# Antibody variants against an actinomycete peptidase S24-like protein

The surface this antibody covers is a patch of strands and loops, with exposed backbone, scattered hydrophobic side chains, several arginines and an acidic corner. It belongs to a peptidase S24-like protein from Actinomycetes. The binder is an Fv with a heavy chain (HC) and a light chain (LC), each numbered sequentially. All structures and outcomes here come from computation, not from experiments.

Target sequence: MMKVIAERLAAGETVSFRPTGSSMVPLIRSRQLVTVAPCDPAAVEVGDIVLARVAGAVYLHLVSAVDHARGRVRISNNRGRVNGWTNHARVYGICVAVDGNPRPRTAGKAL

Starting design: VH: EVQLVQSGAEVKKPGESLKISCKGSGYTFTSYILGWVRQMPGKGLEWMGIIYPRISYTRYSPSFQGQVTISADKSITTAYLQWSSLKASDTAMYYCARDEPPEGFMYWGQGTLVTVSS VL: DIVMTQTPLSSPVTLGQPASISCRSSQSVVTDNGDNLLSWLQQRPGQPPRLLIYDASNRDSGVPDRFSGSGAGTDFTLKISRVEAEDVGVYYCMQTLQFPHTFGGGTKVEIK

Backbone model:
Amino acid sequence: MMKVIAERLAAGETVSFRPTGSSMVPLIRSRQLVTVAPCDPAAVEVGDIVLARVAGAVYLHLVSAVDHARGRVRISNNRGRVNGWTNHARVYGICVAVDGNPRPRTAGKAL
Amino acid sequence: EVQLVQSGAEVKKPGESLKISCKGSGYTFTSYILGWVRQMPGKGLEWMGIIYPRISYTRYSPSFQGQVTISADKSITTAYLQWSSLKASDTAMYYCARDEPPEGFMYWGQGTLVTVSS
Amino acid sequence: DIVMTQTPLSSPVTLGQPASISCRSSQSVVTDNGDNLLSWLQQRPGQPPRLLIYDASNRDSGVPDRFSGSGAGTDFTLKISRVEAEDVGVYYCMQTLQFPHTFGGGTKVEIK
């Protein structure tokens, strides 16, 4: 599911879907409707939720750090576990809404 | 220059409320996670929790969940640590620290000594 | 919680001699792409903690090269090649892989 969503985002499509799991509770509860839009990875900030690949897995997780000098973002779940750093090329989109409620300060980051 | 300047030492009695502060300057306050660390007299360091100031979202160590409140006021670039009812066991040094990518915890406040005694 | 165990608790050393501090974690502190999220902090008497080493082996800016970190997974070491008087203080390891972030119990380095 996440790979297909990443392909649609790469094609410029904004995608709404219902992810499962508890790693992003309470920011995203299982089966809530999330809307993810293509984004400029260089505009991503700490506290944004992104669809990104770390190693071999695709996550819908928090940005916990940004390293402008190396063009990297650090991906973490909402239980505080760090997945790792990833490159801008592996940041596929930004979560702009959860159950129709806009995420703060995501305007202007979506393409 | 990045600075974290904490409020001054406090002497309190059990049952009183308290709010101590950590003012950040020299950087974009909303771009970094800010955390609180306790050090009891003669003891080691304990992570209390963090705040994402941009979205006002907090996470606590289980040991501190429900015991303190972490908050921030973005308009004055200040984070807070707050007790509704102090106990003698809250006597400690309290540090704020900024998560600095890639290093993390590169910048520390000077500490706020809180003394709670009858 | 990831438990961090430091040894020794106290390390009295002669000036100019080496010191070695061990930190063991109860589970791996490695990210999905292989980074070891272990830091070493120095706390001089009466001062806040100061970052020395991050990602197990990287010195923070301005840290003298007599400090070195090594290790991976669950076993880490901080070495001071030649202890100087200014190195007196307490040293802590800390994991930042997951919440709660946890510290070792500290190692006091002192001149004998």

## HC M106L

HC Met106, in CDR-H3, makes no lasting contact with the target. Can leucine matter there?

Predicted binding is improved, and the variant becomes the running best. Leucine has no stable target contact either, so the contacts do not explain the gain.

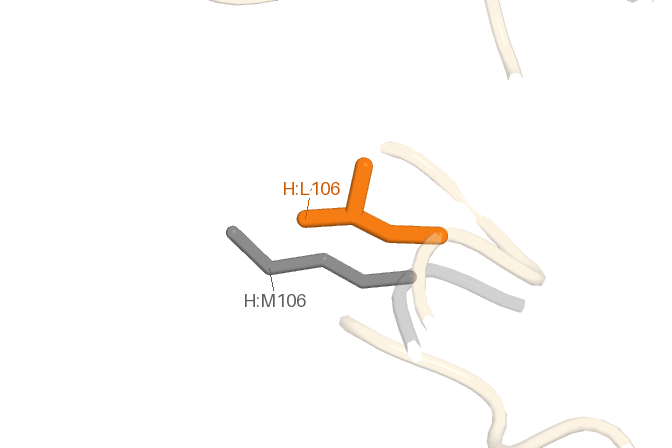
HC M106L, with the old side chain gray and the new one orange; target residues, blue in other close-ups, are too distant to appear. Throughout, dashed lines are the polar contacts of just the one model drawn; the description keeps to bonds found in a majority of the models.

## LC N33S

LC Asn33, in CDR-L1, hydrogen-bonds to the backbone of target Trp85. What happens with the shorter serine?

The predicted effect is negative, so asparagine stays. Serine makes a backbone-to-backbone bond with target Asn83, and its neighbours gain contacts, but these apparently cannot replace the lost Trp85 bond.

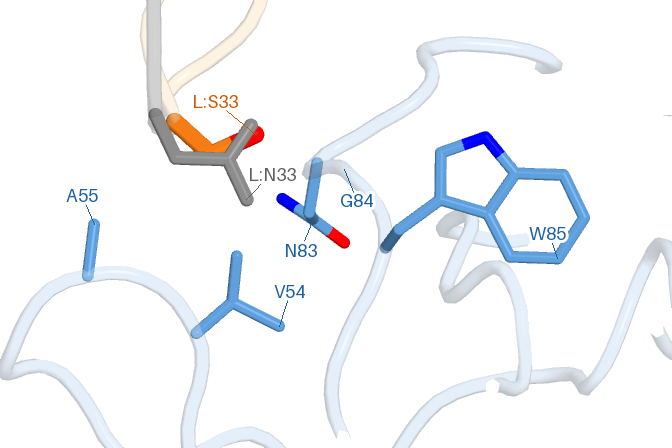
LC N33S beside target Asn83, Gly84 and Trp85.

## HC P102F

HC Pro102, in CDR-H3, only grazes target Arg72 and Trp85. How does a larger phenylalanine fare?

Predicted binding is essentially unchanged, and proline is kept. The ring lies against target Asp67, Arg70, Arg72 and Trp85. Contacts elsewhere shift both ways, and losses such as HC Pro101 leaving target Ala65 may offset the gains.

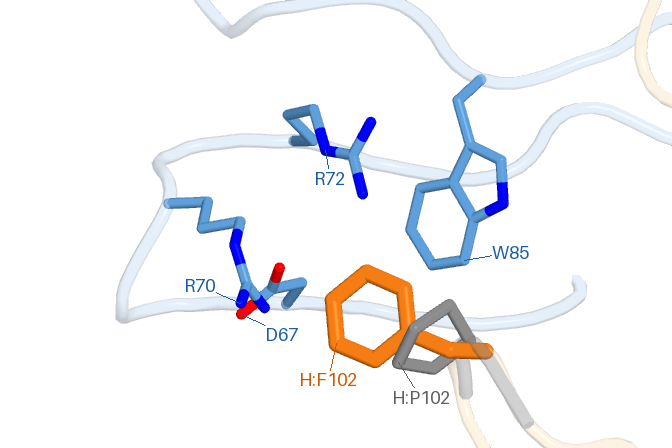
HC P102F among target Asp67, Arg70, Arg72 and Trp85.

## LC N33L/Q98S

LC Asn33 bonds to target Trp85, while LC Gln98, in CDR-L3, brushes target Gly80 and Arg81. What if they become leucine and serine?

This variant is predicted to bind far worse and is set aside. It cannot be placed reliably on the target. Leucine's side chain cannot hydrogen-bond, a plausible cause, but neither change is tested alone.

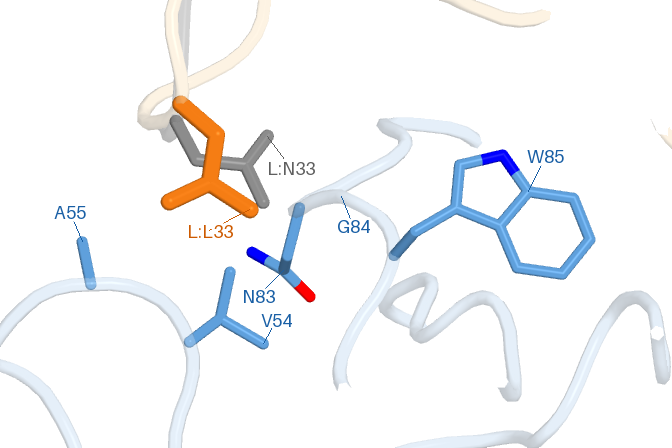
LC N33L with target Val54, Asn83 and Trp85.

## HC S31Y/LC D32V

HC Ser31, in CDR-H1, lightly touches target Val46. LC Asp32 hydrogen-bonds to target Tyr59, forms a salt bridge with Arg81 and pairs backbones with Asn83. What do tyrosine and valine do in their respective places?

Predicted binding is sharply reduced, and neither change is kept. No dependable bound structure emerges. Valine cannot reproduce aspartate's polar side-chain contacts, though this pair alone cannot assign the blame.

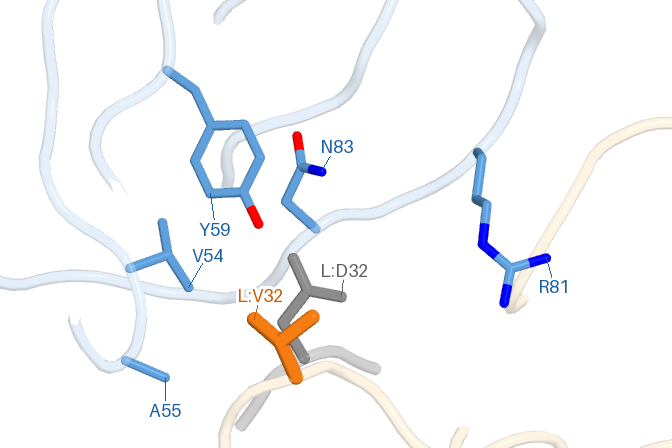
LC D32V near target Tyr59, Arg81 and Asn83.

## LC N33H

Histidine, like asparagine, can donate and accept hydrogen bonds. Can it stand in for LC Asn33 at the backbone of target Trp85?

The variant underperforms badly in silico and is dropped. Its position on the target is uncertain, but the ring may be too bulky for this site.

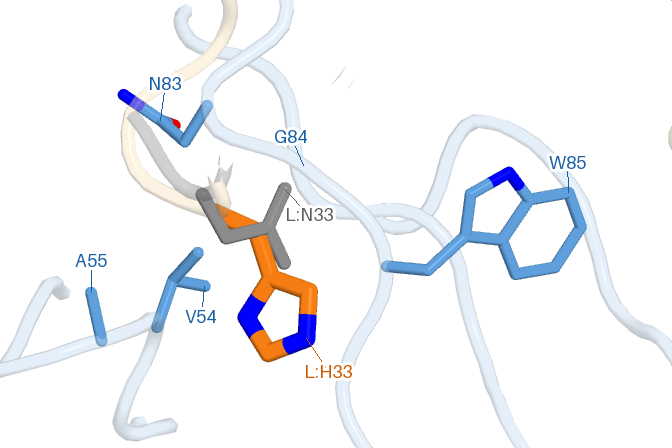
LC N33H beside target Val54, Gly84 and Trp85.

## LC N33D

Aspartate has nearly the shape of LC Asn33 but carries a charge. How does it serve opposite the backbone of target Trp85?

The predicted effect is strongly negative, so asparagine remains. Aspartate still bonds to that backbone and adds contacts with target Val54 and Gly84, leaving the loss unexplained by contacts. Partly burying a charge without a positive partner may be the cost.

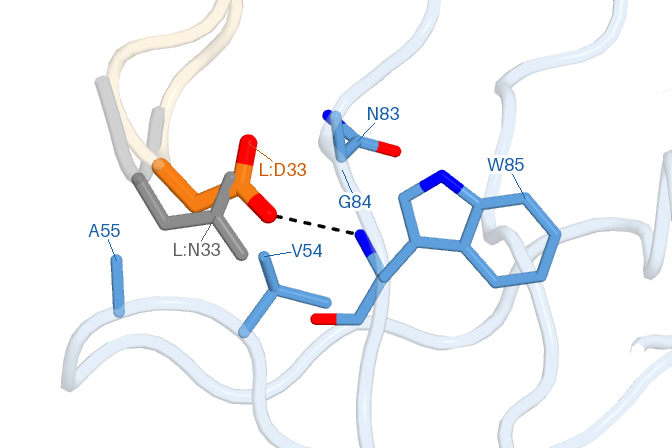
LC N33D with target Val54, Gly84 and Trp85.

## LC Q98E

LC Gln98 skims target Gly80 and Arg81. What follows when its amide becomes an acid?

The change is expected to enhance affinity and joins HC M106L in the running best. Glutamate rests against target Arg81, whose positive charge probably favors an acidic neighbour.

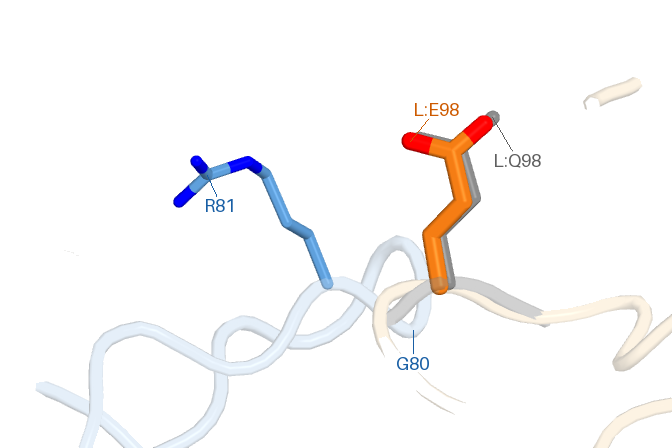
LC Q98E next to target Gly80 and Arg81.

## HC Y57N/LC D60V

HC Tyr57, in CDR-H2, lies against target Pro26, Leu27 and Asn78, hydrogen-bonding to the last. LC Asp60, in CDR-L2, has no regular target partner. How do asparagine and valine compare?

Predicted binding is greatly improved, and both changes enter the running best. HC Asn57 keeps the Leu27 contact and the Asn78 bond, while LC Val60 stays off the interface. HC Lys74 also no longer sits near the like-charged target Arg105. A smaller residue at HC 57 may let the antibody settle more comfortably, but either change could be responsible.

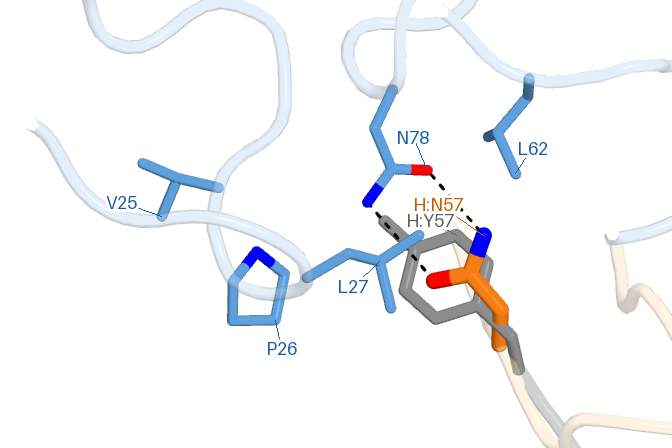
HC Y57N near target Pro26, Leu27 and Asn78.

## HC Y52F/I55F

In CDR-H2, HC Tyr52 covers target Val46, Gly47, Leu62 and Ser64, and HC Ile55 meets Gly47 and Pro104. What if both become phenylalanine?

The pair is expected to reduce affinity and is not retained. Neither ring contacts Gly47. HC Arg54 loses its bond to the target Pro104 backbone, and HC Asn57 loses target Leu27 and Asn78. The loop seems to shift, whether from the missing hydroxyl or the added bulk.

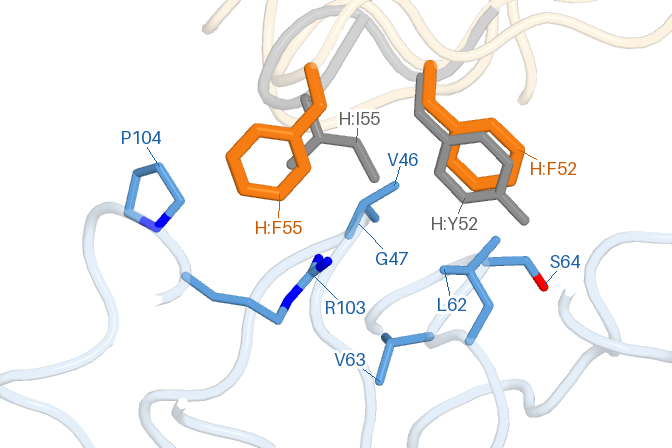
HC Y52F/I55F with target Val46, Gly47, Leu62 and Pro104.

## HC R59M

HC Arg59, in CDR-H2, leans on target Asn78 and bonds to its backbone. What does uncharged methionine do here?

The predicted effect is about neutral, and arginine stays. Methionine touches target Asn78 and Gly80 without the hydrogen bond, suggesting that neither bond nor charge is essential.

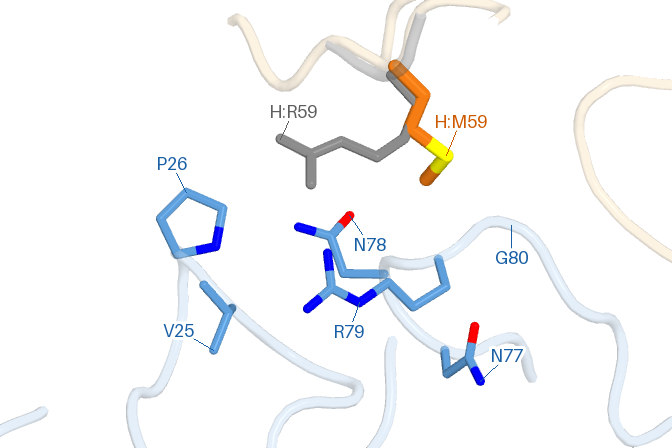
HC R59M beside target Asn78, Arg79 and Gly80.

## LC F99L

LC Phe99, in CDR-L3, sits against target Gly80, and their backbones share a hydrogen bond. Does leucine make a difference?

The variant performs much like the running best in silico and is not adopted. Both contacts persist, so the aromatic ring appears dispensable.

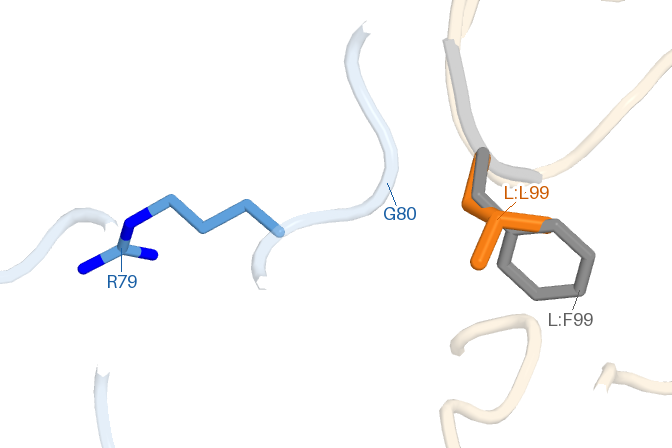
LC F99L near target Arg79 and Gly80.

## HC I55Y

HC Ile55 fits against target Gly47 and Pro104. How does tyrosine fare, with HC Tyr52 left in place?

It is predicted to bind worse, so isoleucine stays. Tyrosine keeps both contacts, reaches target Arg103 and hydrogen-bonds to Asp48. However, HC Arg54 loses its Asp48 salt bridge and Pro104 bond, and HC Asn57 leaves target Leu27. Both variants with a ring here disturb the same neighbours, which suggests crowding.

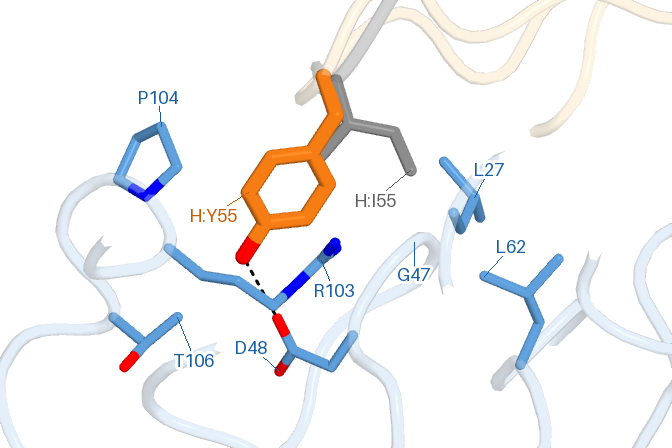
HC I55Y among target Gly47, Asp48, Arg103 and Pro104.

## HC I33Y

HC Ile33, in CDR-H1, contacts target Ser64. What comes of placing tyrosine there?

Predicted binding is greatly reduced, and the change is discarded. Tyrosine still meets Ser64, but HC Tyr52 loses target Leu62 and Ser64 while gaining a bond to the Val46 backbone. The new ring probably displaces its neighbour.

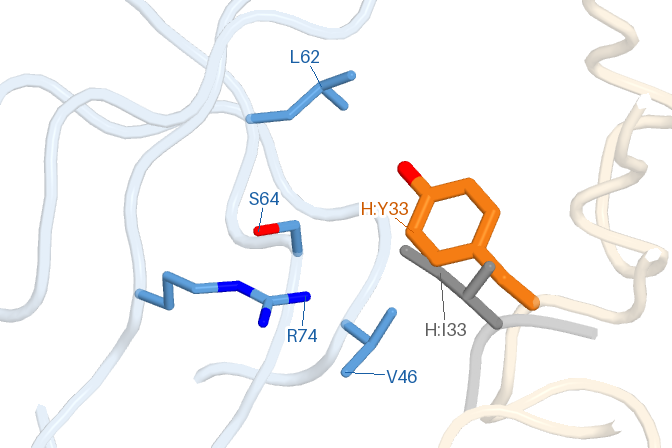
HC I33Y with target Val46, Leu62 and Ser64.

## HC R59T

HC Arg59 reaches the backbone of target Asn78 with a long side chain. What happens with a short, polar threonine?

Predicted binding is roughly unchanged, and the running best stands. Threonine also bonds to that backbone, though without the packing, another sign that this position is tolerant.

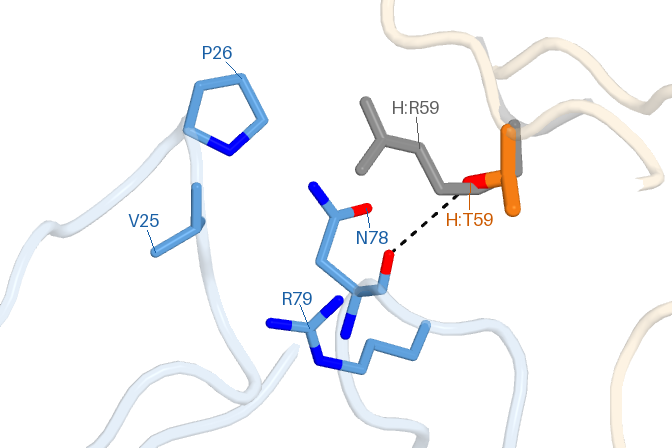
HC R59T beside target Pro26, Asn78 and Arg79.

## HC S31Y

HC Ser31 makes only glancing contact with target Val46. What does tyrosine do without LC D32V alongside?

The variant is predicted to bind about equally well, and serine stays. Tyrosine merely brushes target Glu45 and Val46. This points to LC D32V as the cause of the earlier pair's large loss, although the running best has changed since.

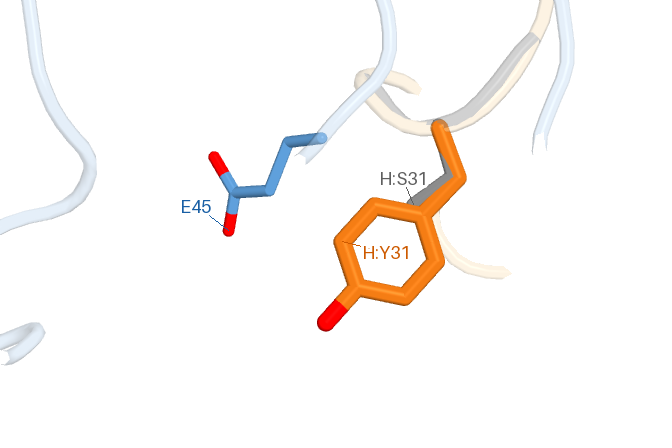
HC S31Y near target Glu45.

## What this target wants from a binder

The best design overall carries HC Y57N/M106L and LC D60V/Q98E. It is predicted to bind far better than the start, with a confidently modelled interface.

Final design: VH: EVQLVQSGAEVKKPGESLKISCKGSGYTFTSYILGWVRQMPGKGLEWMGIIYPRISNTRYSPSFQGQVTISADKSITTAYLQWSSLKASDTAMYYCARDEPPEGFLYWGQGTLVTVSS VL: DIVMTQTPLSSPVTLGQPASISCRSSQSVVTDNGDNLLSWLQQRPGQPPRLLIYDASNRVSGVPDRFSGSGAGTDFTLKISRVEAEDVGVYYCMQTLEFPHTFGGGTKVEIK

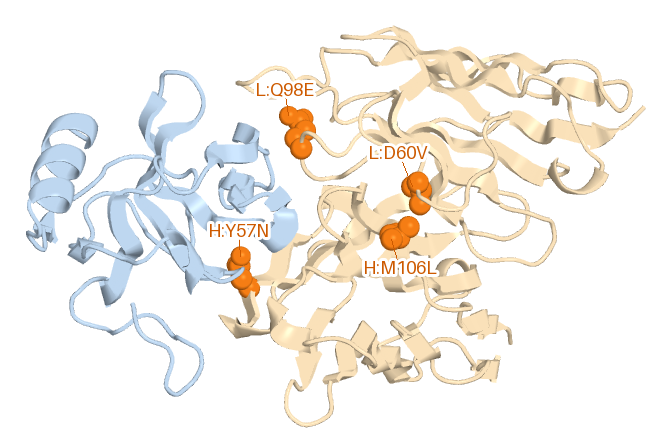
The whole complex, with the target pale blue, the binder pale orange and side chains that differ from the start as orange spheres.

Along target Gly80 to Trp85, the predictions favor hydrogen bonds to the exposed backbone, supplied by LC Asp32, Asn33, Leu97 and Phe99. They prefer a compact, neutral amide at LC 33, probably aspartate at LC 32, and an acid at LC 98, which forms a salt bridge with target Arg81 in the final model.

Around target Val46 and Ser64, they favor HC Tyr52 flanked by aliphatic Ile33 and Ile55. HC Arg54 pairs with target Glu45 and Asp48, and HC Asp99 with target Arg74, although neither position is varied. Asparagine at HC 57 is favored together with LC Val60, and HC Leu106 helps without steady contact.

HC 31, 59 and 102 and LC 99 tolerate the replacements tried, with no clear gain. The predictions argue against replacing LC Asn33, putting aromatic rings at HC 33 or 55, and adding contacts at the expense of those a neighbour already makes.